A binder for this site on the oxaloacetate decarboxylase alpha chain has to cover exposed nonpolar side chains that lie among charged residues and backbone polar groups. Burying the former is generally favorable, while stripping water from the latter costs energy unless new partners take its place.

Target sequence: MSNKVETLGPVIGAFLKYEATPLTRVAATAAKGTKAGTFVDAPLRDGKKLLALTDEDGGKVLVQPHNCVIDLSLVKAADVNAAASTGGNLEGLKKDGDPYGIVYQGTPQA

Starting nanobody (VHH): QVQLAESGGGLVQAGGSLRLSCAASGRTFSEMDLGWFRQAPGKERDFVAGINPSGSYTYYADSVKGRFTITRDNYKNTLYLQMDSLKPEDTAVYYCKGVKDGPSSGKYYDVWGQGTLVTVSS

Here is the predicted structure of the unmutated complex.
């Protein structure tokens, strides 16, 4: 029996490696031209940022605010550092995710 | 195309039980992840419970574990939420939601019901 990764399209699967349920995905407002693998503001996350899983379409990107594993190997380290609410680094980003069950893995790109 | 309609909301005393139903129209019910959300006055819509297409996997918010049970009947195209040991803080409008992967990579389809009000009095 395969896990939930099989329900994801190839682009989303580059970043989203696991999720407890797809029901908690949110279409978040994003600027025109926002690319998958960049961080966006998301409601209900206390001002903390979430990774866009898709390119912007119709002013929206898809994010997973809950109980997931996000791989950062295709994400720029500068973007990780800028997204962290404290520390300006990967450890700060990991701490941002912990209360929501978001686990970050992989080494961001230099 | 799928449409979802909730029913079964109402007024219940604390400690009581209530069962919500979500009837689906359309042919894709059995392919969907289905779930319940709730929105209390002045709050954002929160996840309550989810169930995968086959019904073999369920997932609950911590606040309802052990009190609420999600089930589905793919023959009747109906999703259920059994709510036991209700508390005043369970008062909310309850919404059913369904999601399914879209035909394009990176896309998916979601649909919401209209909501049903549950009021739990002390």
């Amino acid at each position: 029996m395969s896990n939930k990764v099989e329900t994801l399209g190839p682009v989303i699967g580059a970043f989203l490696k696991y999720e407890a349920t797809p029901l908690t995905r949110v279409a978040a407002t994003a600027a025109k031209g926002t690319k998958a693998g960049t961080f966006v503001d998301a409601p209900l996350r206390d001002g903390k940022k979430l990774l866009a899983l898709t390119d912007e379409d119709g002013g929206k990107v898809l994010v997973q605010p809950h109980n997931c594993v996000i791989d950062l190997s295709l994400v720029k380290a500068a973007d990780v550092n800028a997204a962290a609410s404290t520390g300006g680094n990967l450890e700060g980003l990991k701490k941002d995710g912990d209360p929501y069950g978001i686990v970050y893995q992989g080494t961001p790109q230099a | 195309q799928v449409q979802l309609a909730e029913s079964g909301g109402g007024l219940v005393q604390a400690g009581g039980s209530l069962r919500l139903s979500c009837a689906a129209s359309g042919r894709t019910f059995s392919e969907m992840d289905l779930g319940w959300f709730r929105q209390a006055p002045g709050k954002e819509r929160d996840f309550v419970a989810g169930i995968n297409p086959s019904g073999s996997y369920t997932y609950y918010a911590d606040s309802v574990k052990g009190r609420f049970t999600i089930t589905r009947d793919n023959y009747k195209n109906t999703l259920y939420l059994q709510m036991d040991s209700l508390k005043p803080e369970d008062t909310a409008v309850y919404y059913c939601k369904g999601v399914k992967d879209g035909p394009s990579s990176g896309k998916y389809y979601d649909v919401w019901g209209q909501g049903t009000l549950v009021t739990v009095s002390s």

None of these binders has been made or assayed, and all structures and effects on binding are computed. Numbering runs sequentially along each chain and follows no antibody scheme. Each variant is built from the best design so far, called the reference, and compared with it.

The first variant is D33->N/Y108->W. Binder D33, in CDR1, rests against target P22, and binder Y108, in CDR3, lies against target R25 and L62. The pair is predicted to strengthen binding and becomes the reference. Both new residues keep the old partners, although the pose shifts. The larger indole may cover the arginine and leucine better, and a neutral amide may be easier to bury than a carboxylate, but this variant cannot separate the two effects.

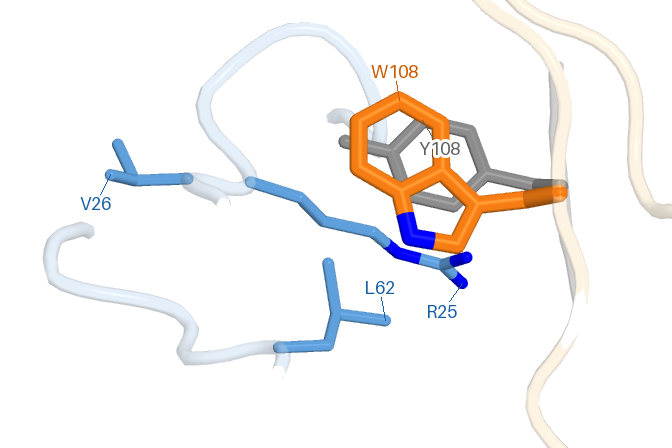
Y108->W beside target R25, V26 and L62, with the old side chain in gray, the new one in orange and target residues in blue. Throughout, dashed lines are the polar contacts of just the one model drawn; the text follows the consensus of the predictions, so the two can differ.

V99->D/W108->Y puts a charge in place of the CDR3 valine that contacts target P22 and L23, and restores the smaller ring beside target R25 and L62. Together they are predicted to weaken binding greatly. The model finds no reliable pose, so contacts cannot show which substitution is responsible.

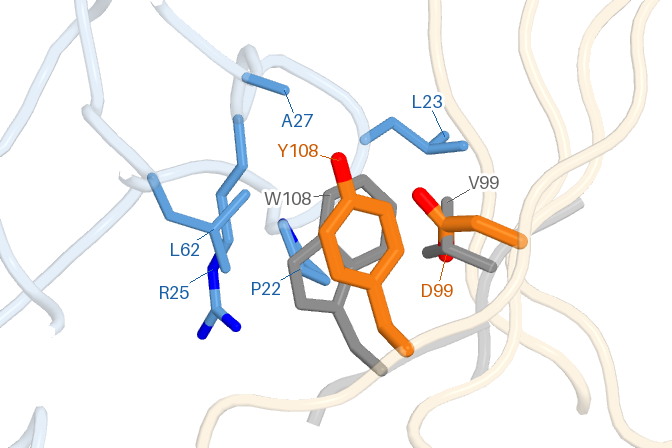
W108->Y and V99->D with target P22, L23, R25, A27 and L62.

V99->P/S105->R replaces the same valine along with CDR3 S105, which has no consistent target partner. Predicted binding is much weaker, and the placement is uncertain. Proline may restrict the loop's backbone, or arginine may add unwelcome bulk and charge.

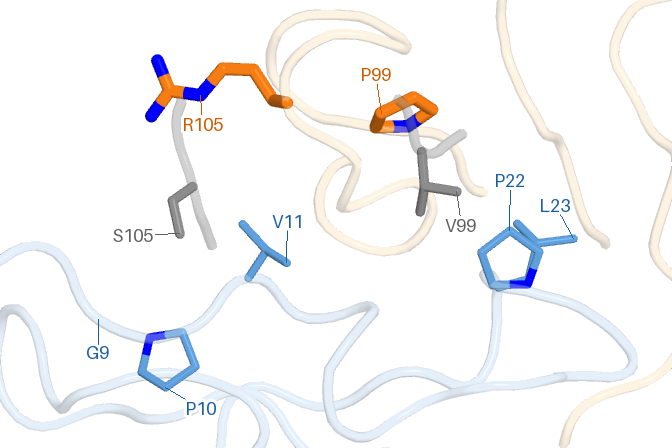
An overlay of V99->P and S105->R near target G9, P10, V11, P22 and L23.

Y59->S shortens a CDR2 residue that lies against target A20 and T21 and hydrogen bonds to target N67. This substitution alone is predicted to weaken binding sharply, leaving no well-defined complex. Serine keeps a hydroxyl, but probably lacks the reach and surface to stand in for the ring.

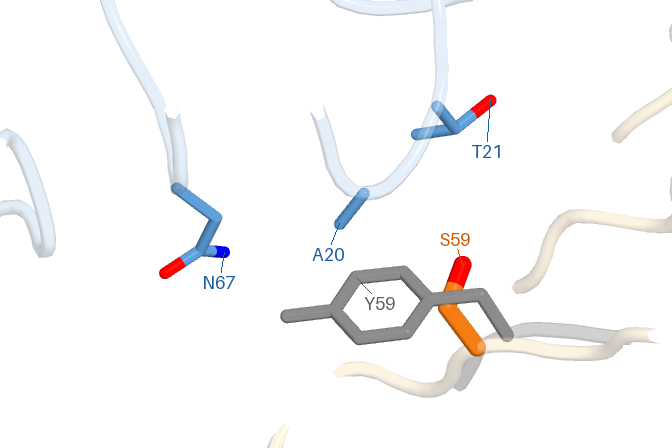
Y59->S with target A20, T21 and N67.

In N33->L/G106->V, the binder amide beside target P22 becomes nonpolar, and a CDR3 glycine with no lasting target contact gains a branched side chain. The computed result is a large loss of binding, without a dependable pose. Leucine may fit poorly, or the loop may need a conformation that glycine adopts more easily.

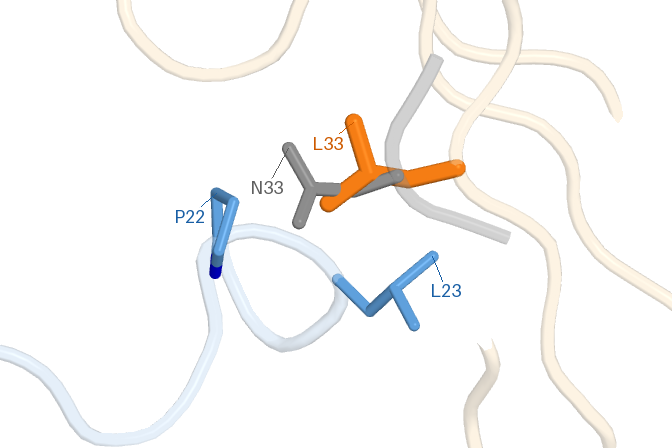
N33->L next to target P22 and L23.

Y57->S/V99->I changes CDR2 Y57, which hydrogen bonds to the backbone of target A20, and enlarges the valine against target P22 and L23. The variant is predicted to weaken binding substantially and cannot be placed reliably. A lost hydrogen bond and crowding by the extra carbon are both plausible causes.

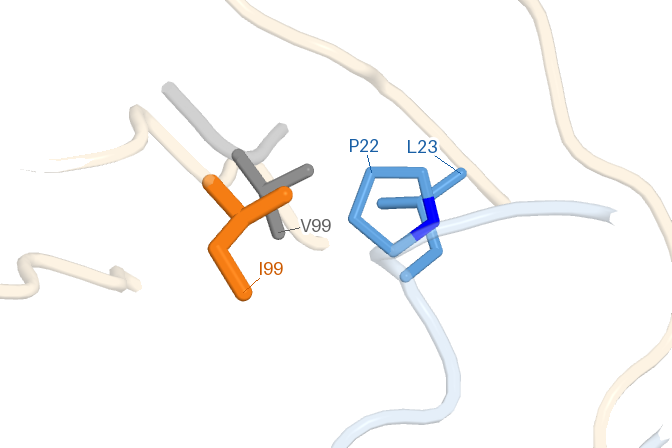
V99->I beside target P22 and L23.

I51->V/Y59->Q alters two CDR2 residues: I51 only grazes target L23, while Y59 engages target A20, T21 and N67. Binding is predicted to weaken. V51 still grazes L23, but Q59 keeps only a faint contact with A20; elsewhere, binder W108 gains contact with target A27. The lost tyrosine interactions seem the likelier cause, though I51->V may contribute.

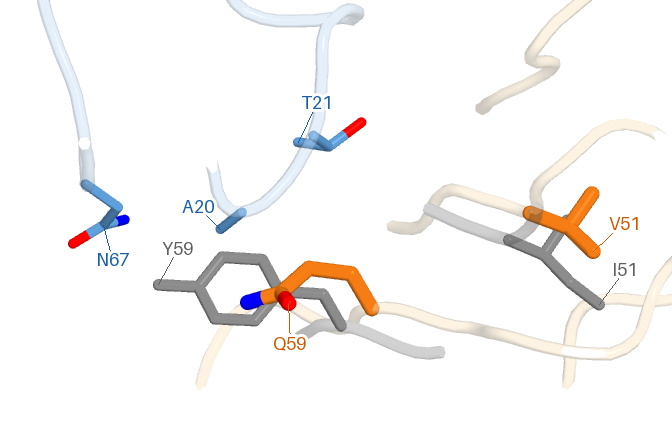
Y59->Q and I51->V with target A20, T21 and N67.

V99->D now appears alone, replacing the valine against target P22 and L23 while binder W108 stays. It is predicted to strengthen binding greatly, and the reference now carries N33, D99 and W108. The pose shifts, leaving D99 just brushing target R25. Framework F37 moves from target L23 to L44, and framework E44 gains hydrogen bonds to target Y100 and the backbone of target D46. Binder N33 loses target P22, and binder F47 loses target T21.

Since the aspartate touches so little, the benefit probably comes from the resettled interface. This design differs from the earlier V99->D/W108->Y variant only at position 108, so with D99 present, the predictions strongly favor tryptophan over tyrosine there.

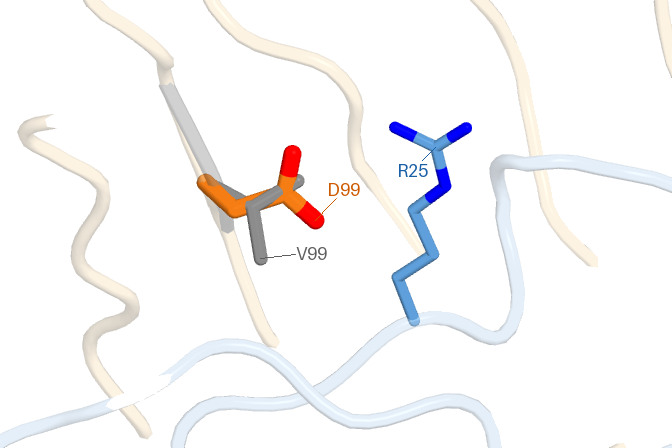
An overlay of V99->D near target R25.

N52->G/Y57->N returns to CDR2. In the current pose, binder N52 skims target L23, while binder Y57 lies against that leucine and hydrogen bonds to target T21. The substitutions are predicted to weaken binding severely, and no trustworthy pose emerges. Asparagine is probably too short to do both of the tyrosine's jobs, and glycine may also loosen the loop.

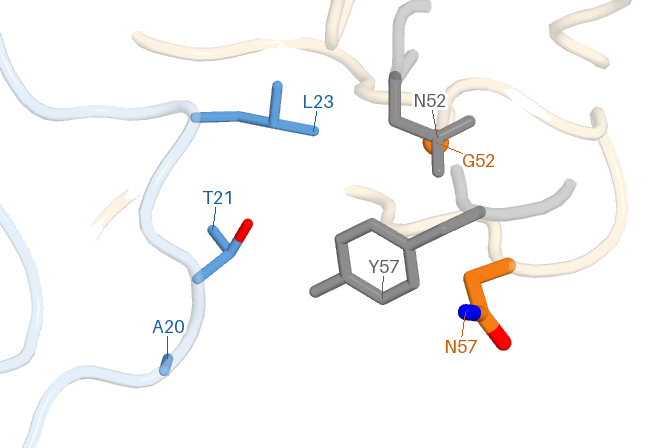
Y57->N and N52->G with target A20, T21 and L23.

D110->N neutralizes a CDR3 residue that sits against target A27 and hydrogen bonds to its backbone. Despite the similar shape, predicted binding weakens sharply and the complex becomes poorly defined. A carboxylate is a stronger hydrogen bond acceptor than an amide, which may matter at this backbone contact; the charge itself may also help.

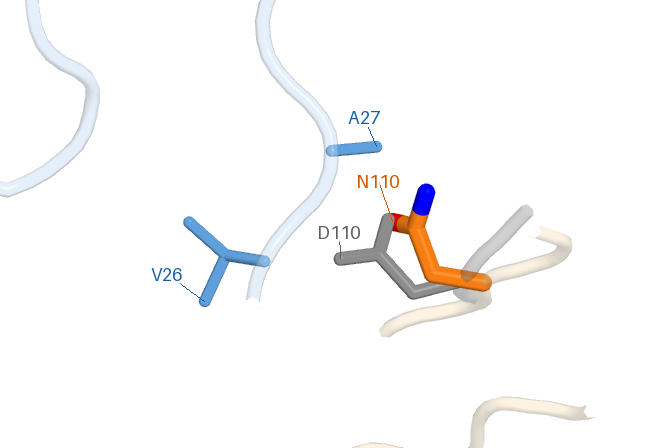
An overlay of D110->N beside target V26 and A27.

D99->N/K107->R makes two conservative CDR3 changes, at residues in marginal contact with target R25 and D57, respectively. The pair is predicted to weaken binding greatly. N99 has no persistent target contact, yet R107 forms a salt bridge with target D57 and binder Y59 gains contact with target A20. These contacts do not explain the loss. The charge at binder position 99 may act over a longer range, but its effect is not isolated.

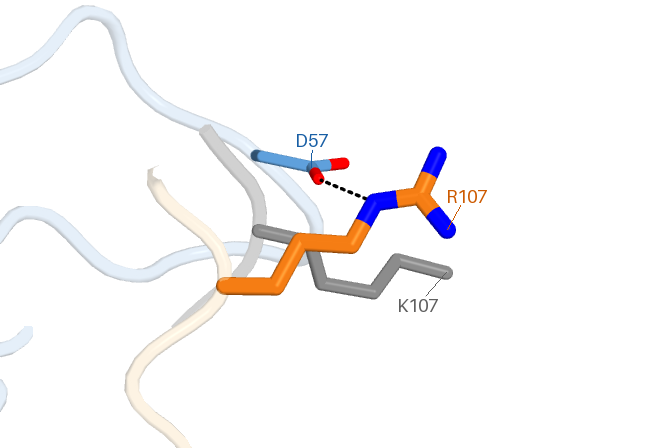
K107->R with target D57.

Y59->N removes the CDR2 ring that now rests on target T21. Modelled binding is far weaker, with no secure placement. As with serine in the earlier pose, a small polar side chain seems unable to replace the aromatic surface.

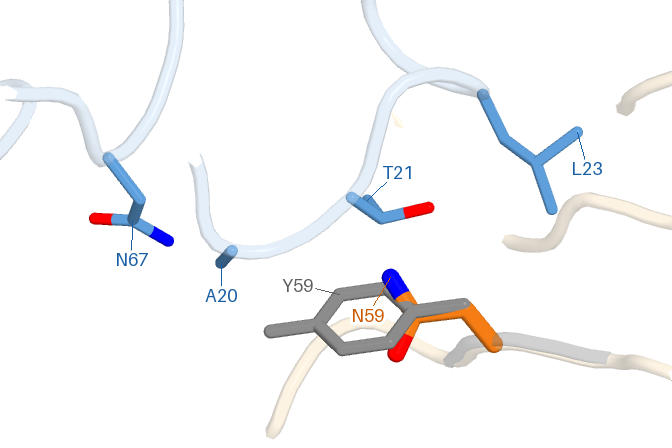
An overlay of Y59->N near target A20, T21, L23 and N67.

Y57->F/D110->A removes the hydroxyl from the tyrosine beside target T21 and L23, and the carboxylate beside the backbone of target A27. This is predicted to weaken binding by a wide margin, and the pose is unresolved. Two hydrogen bonds are at risk together, so the value of the hydroxyl alone remains unknown.

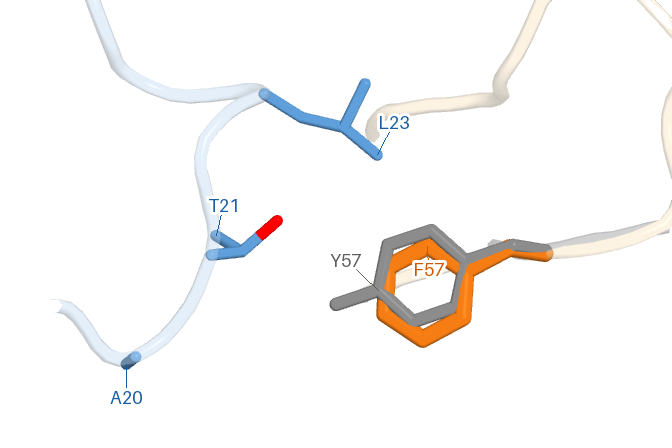
An overlay of Y57->F with target A20, T21 and L23.

Y59->K/D110->Y exchanges the ring on target T21 for a flexible cation and the aspartate at target A27 for a bulky ring. A large drop in predicted binding follows, with no convincing complex. Single substitutions have already shown both positions to be sensitive, so either could account for it.

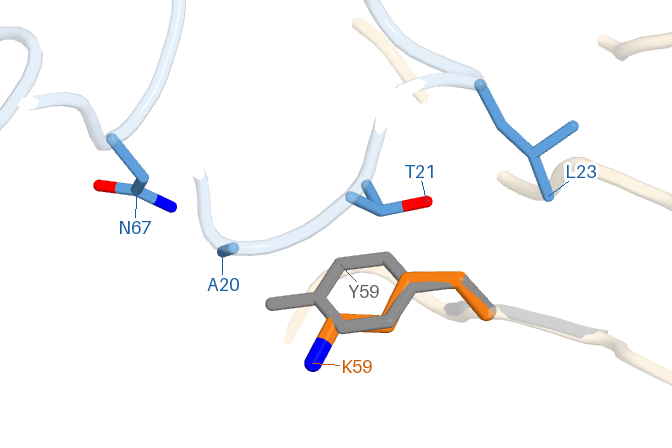
An overlay of Y59->K beside target A20, T21, L23 and N67.

N52->I/Y57->R places a nonpolar branch where the binder lightly meets target L23, and a charge where its tyrosine contacts target T21 and L23. Binding is predicted to weaken markedly, and no firm geometry is available. Arginine may be a poorer partner for the leucine than a flat ring, though isoleucine could also disturb CDR2.

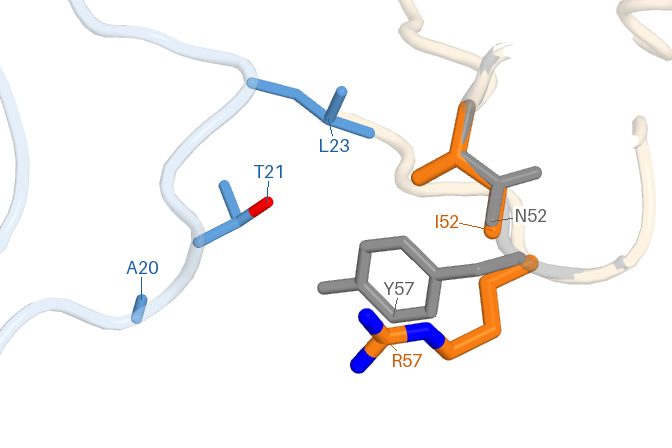
An overlay of Y57->R and N52->I near target A20, T21 and L23.

Y57->H/D110->P offers a smaller ring to target T21 and L23 and replaces the aspartate bonded to target A27. The combination is predicted to weaken binding heavily, leaving the pose in doubt. Histidine may fall short of the threonine, while proline removes the carboxylate and may reshape CDR3.

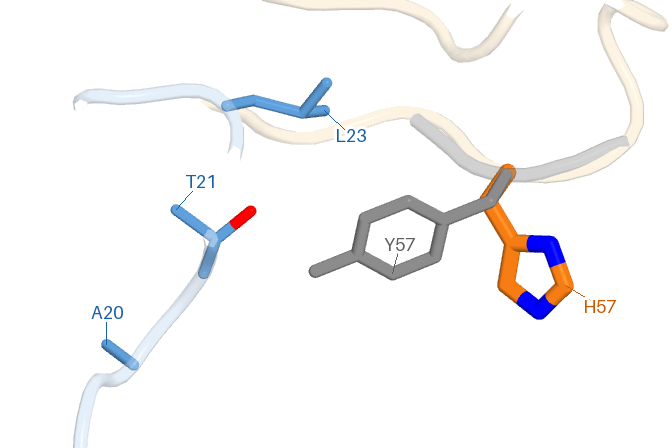
An overlay of Y57->H with target A20, T21 and L23.

N33->R/Y59->R introduces arginines at binder N33, which now contacts target L23, and at binder Y59, against target T21. Computed binding is much weaker, and the binder has no settled position. Long cationic side chains may be hard to accommodate at either of these uncharged contacts.

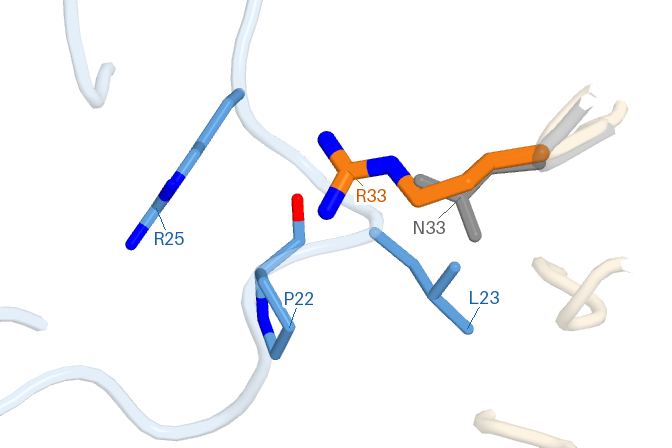
An overlay of N33->R near target P22, L23 and R25.

N33->D restores the starting residue at the CDR1 position touching target L23. The reversion is predicted to weaken binding greatly and yields no reliable pose. It isolates the value of N33 in the current reference. Because the two side chains are nearly the same size, the likely penalty is a negative charge beside the leucine.

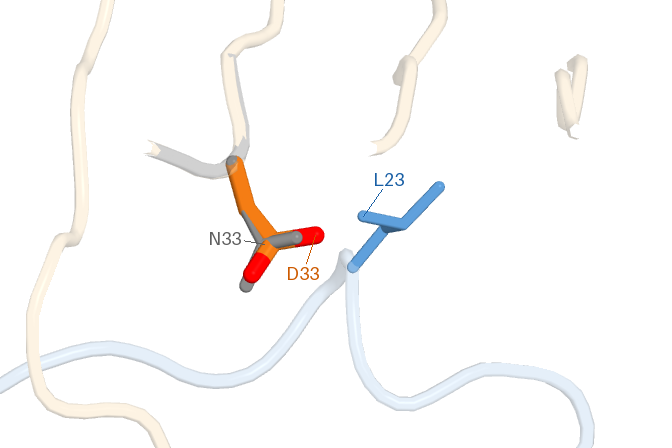
An overlay of N33->D beside target L23.

K97->I changes a residue at the base of CDR3 that hydrogen bonds to the backbone of target R25 and lies along target V26. Predicted binding weakens steeply, again without a clear placement. Isoleucine offers nonpolar surface, but probably cannot make up for lysine's reach and terminal hydrogen bond donor.

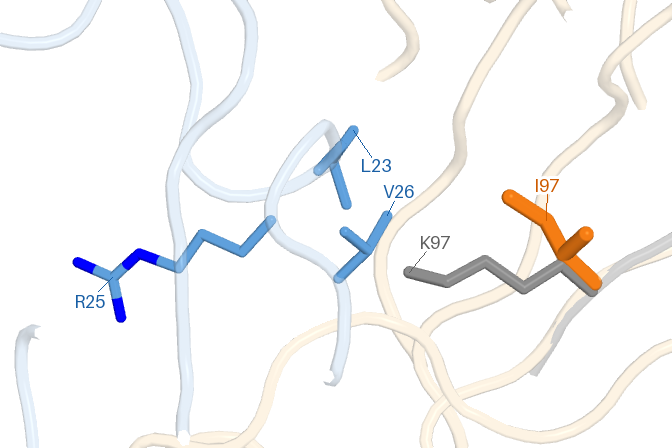
An overlay of K97->I with target L23, R25 and V26.

The best design overall is D33->N/V99->D/Y108->W, which has a confidently modelled interface and is predicted to bind far more strongly than the starting nanobody.

Final sequence: QVQLAESGGGLVQAGGSLRLSCAASGRTFSEMNLGWFRQAPGKERDFVAGINPSGSYTYYADSVKGRFTITRDNYKNTLYLQMDSLKPEDTAVYYCKGDKDGPSSGKWYDVWGQGTLVTVSS

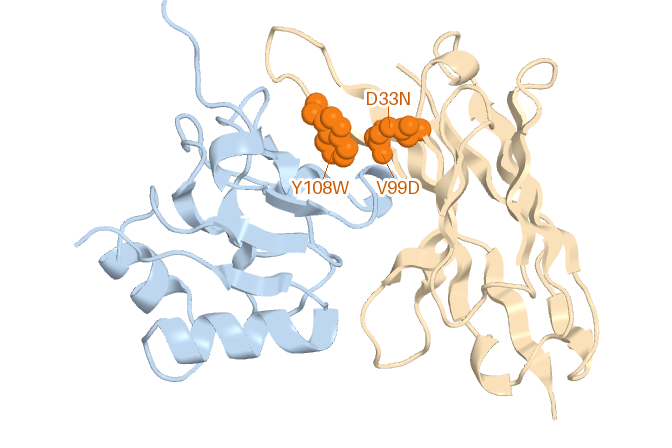
The whole final complex, with the target in pale blue, the binder in pale orange and side chains that differ from the start as orange spheres.

Against this target, the predictions favor aromatic cover and backbone hydrogen bonds along the stretch from target T21 to A27. In CDR3, that means a large indole at 108 against target R25, A27 and L62, a long donor such as K97 for the backbone of target R25, and a carboxylate at 110 for the backbone of target A27. Aspartate is favored at binder position 99 when W108 accompanies it, apparently through the overall pose. In the other loops, the preferred arrangement is a small neutral amide at 33 beside target L23, with tyrosines at 57 and 59 around target T21, although Y57 is never varied alone.

The framework supplies a further modelled patch that no substitution tests. Binder F47 meets target T24, and binder F37, E44 and R45 gather on target L44. Binder E44 and D46 form salt bridges with target R45, and E44 also hydrogen bonds to target Y100 and the backbone of target D46.

The predictions disfavor a negative charge at binder position 33, small polar replacements for Y59, a nonpolar branch in place of K97, and even a shape-preserving neutralization of D110. They also caution against judging a design by one added contact, since a new salt bridge to target D57 can accompany much weaker predicted binding.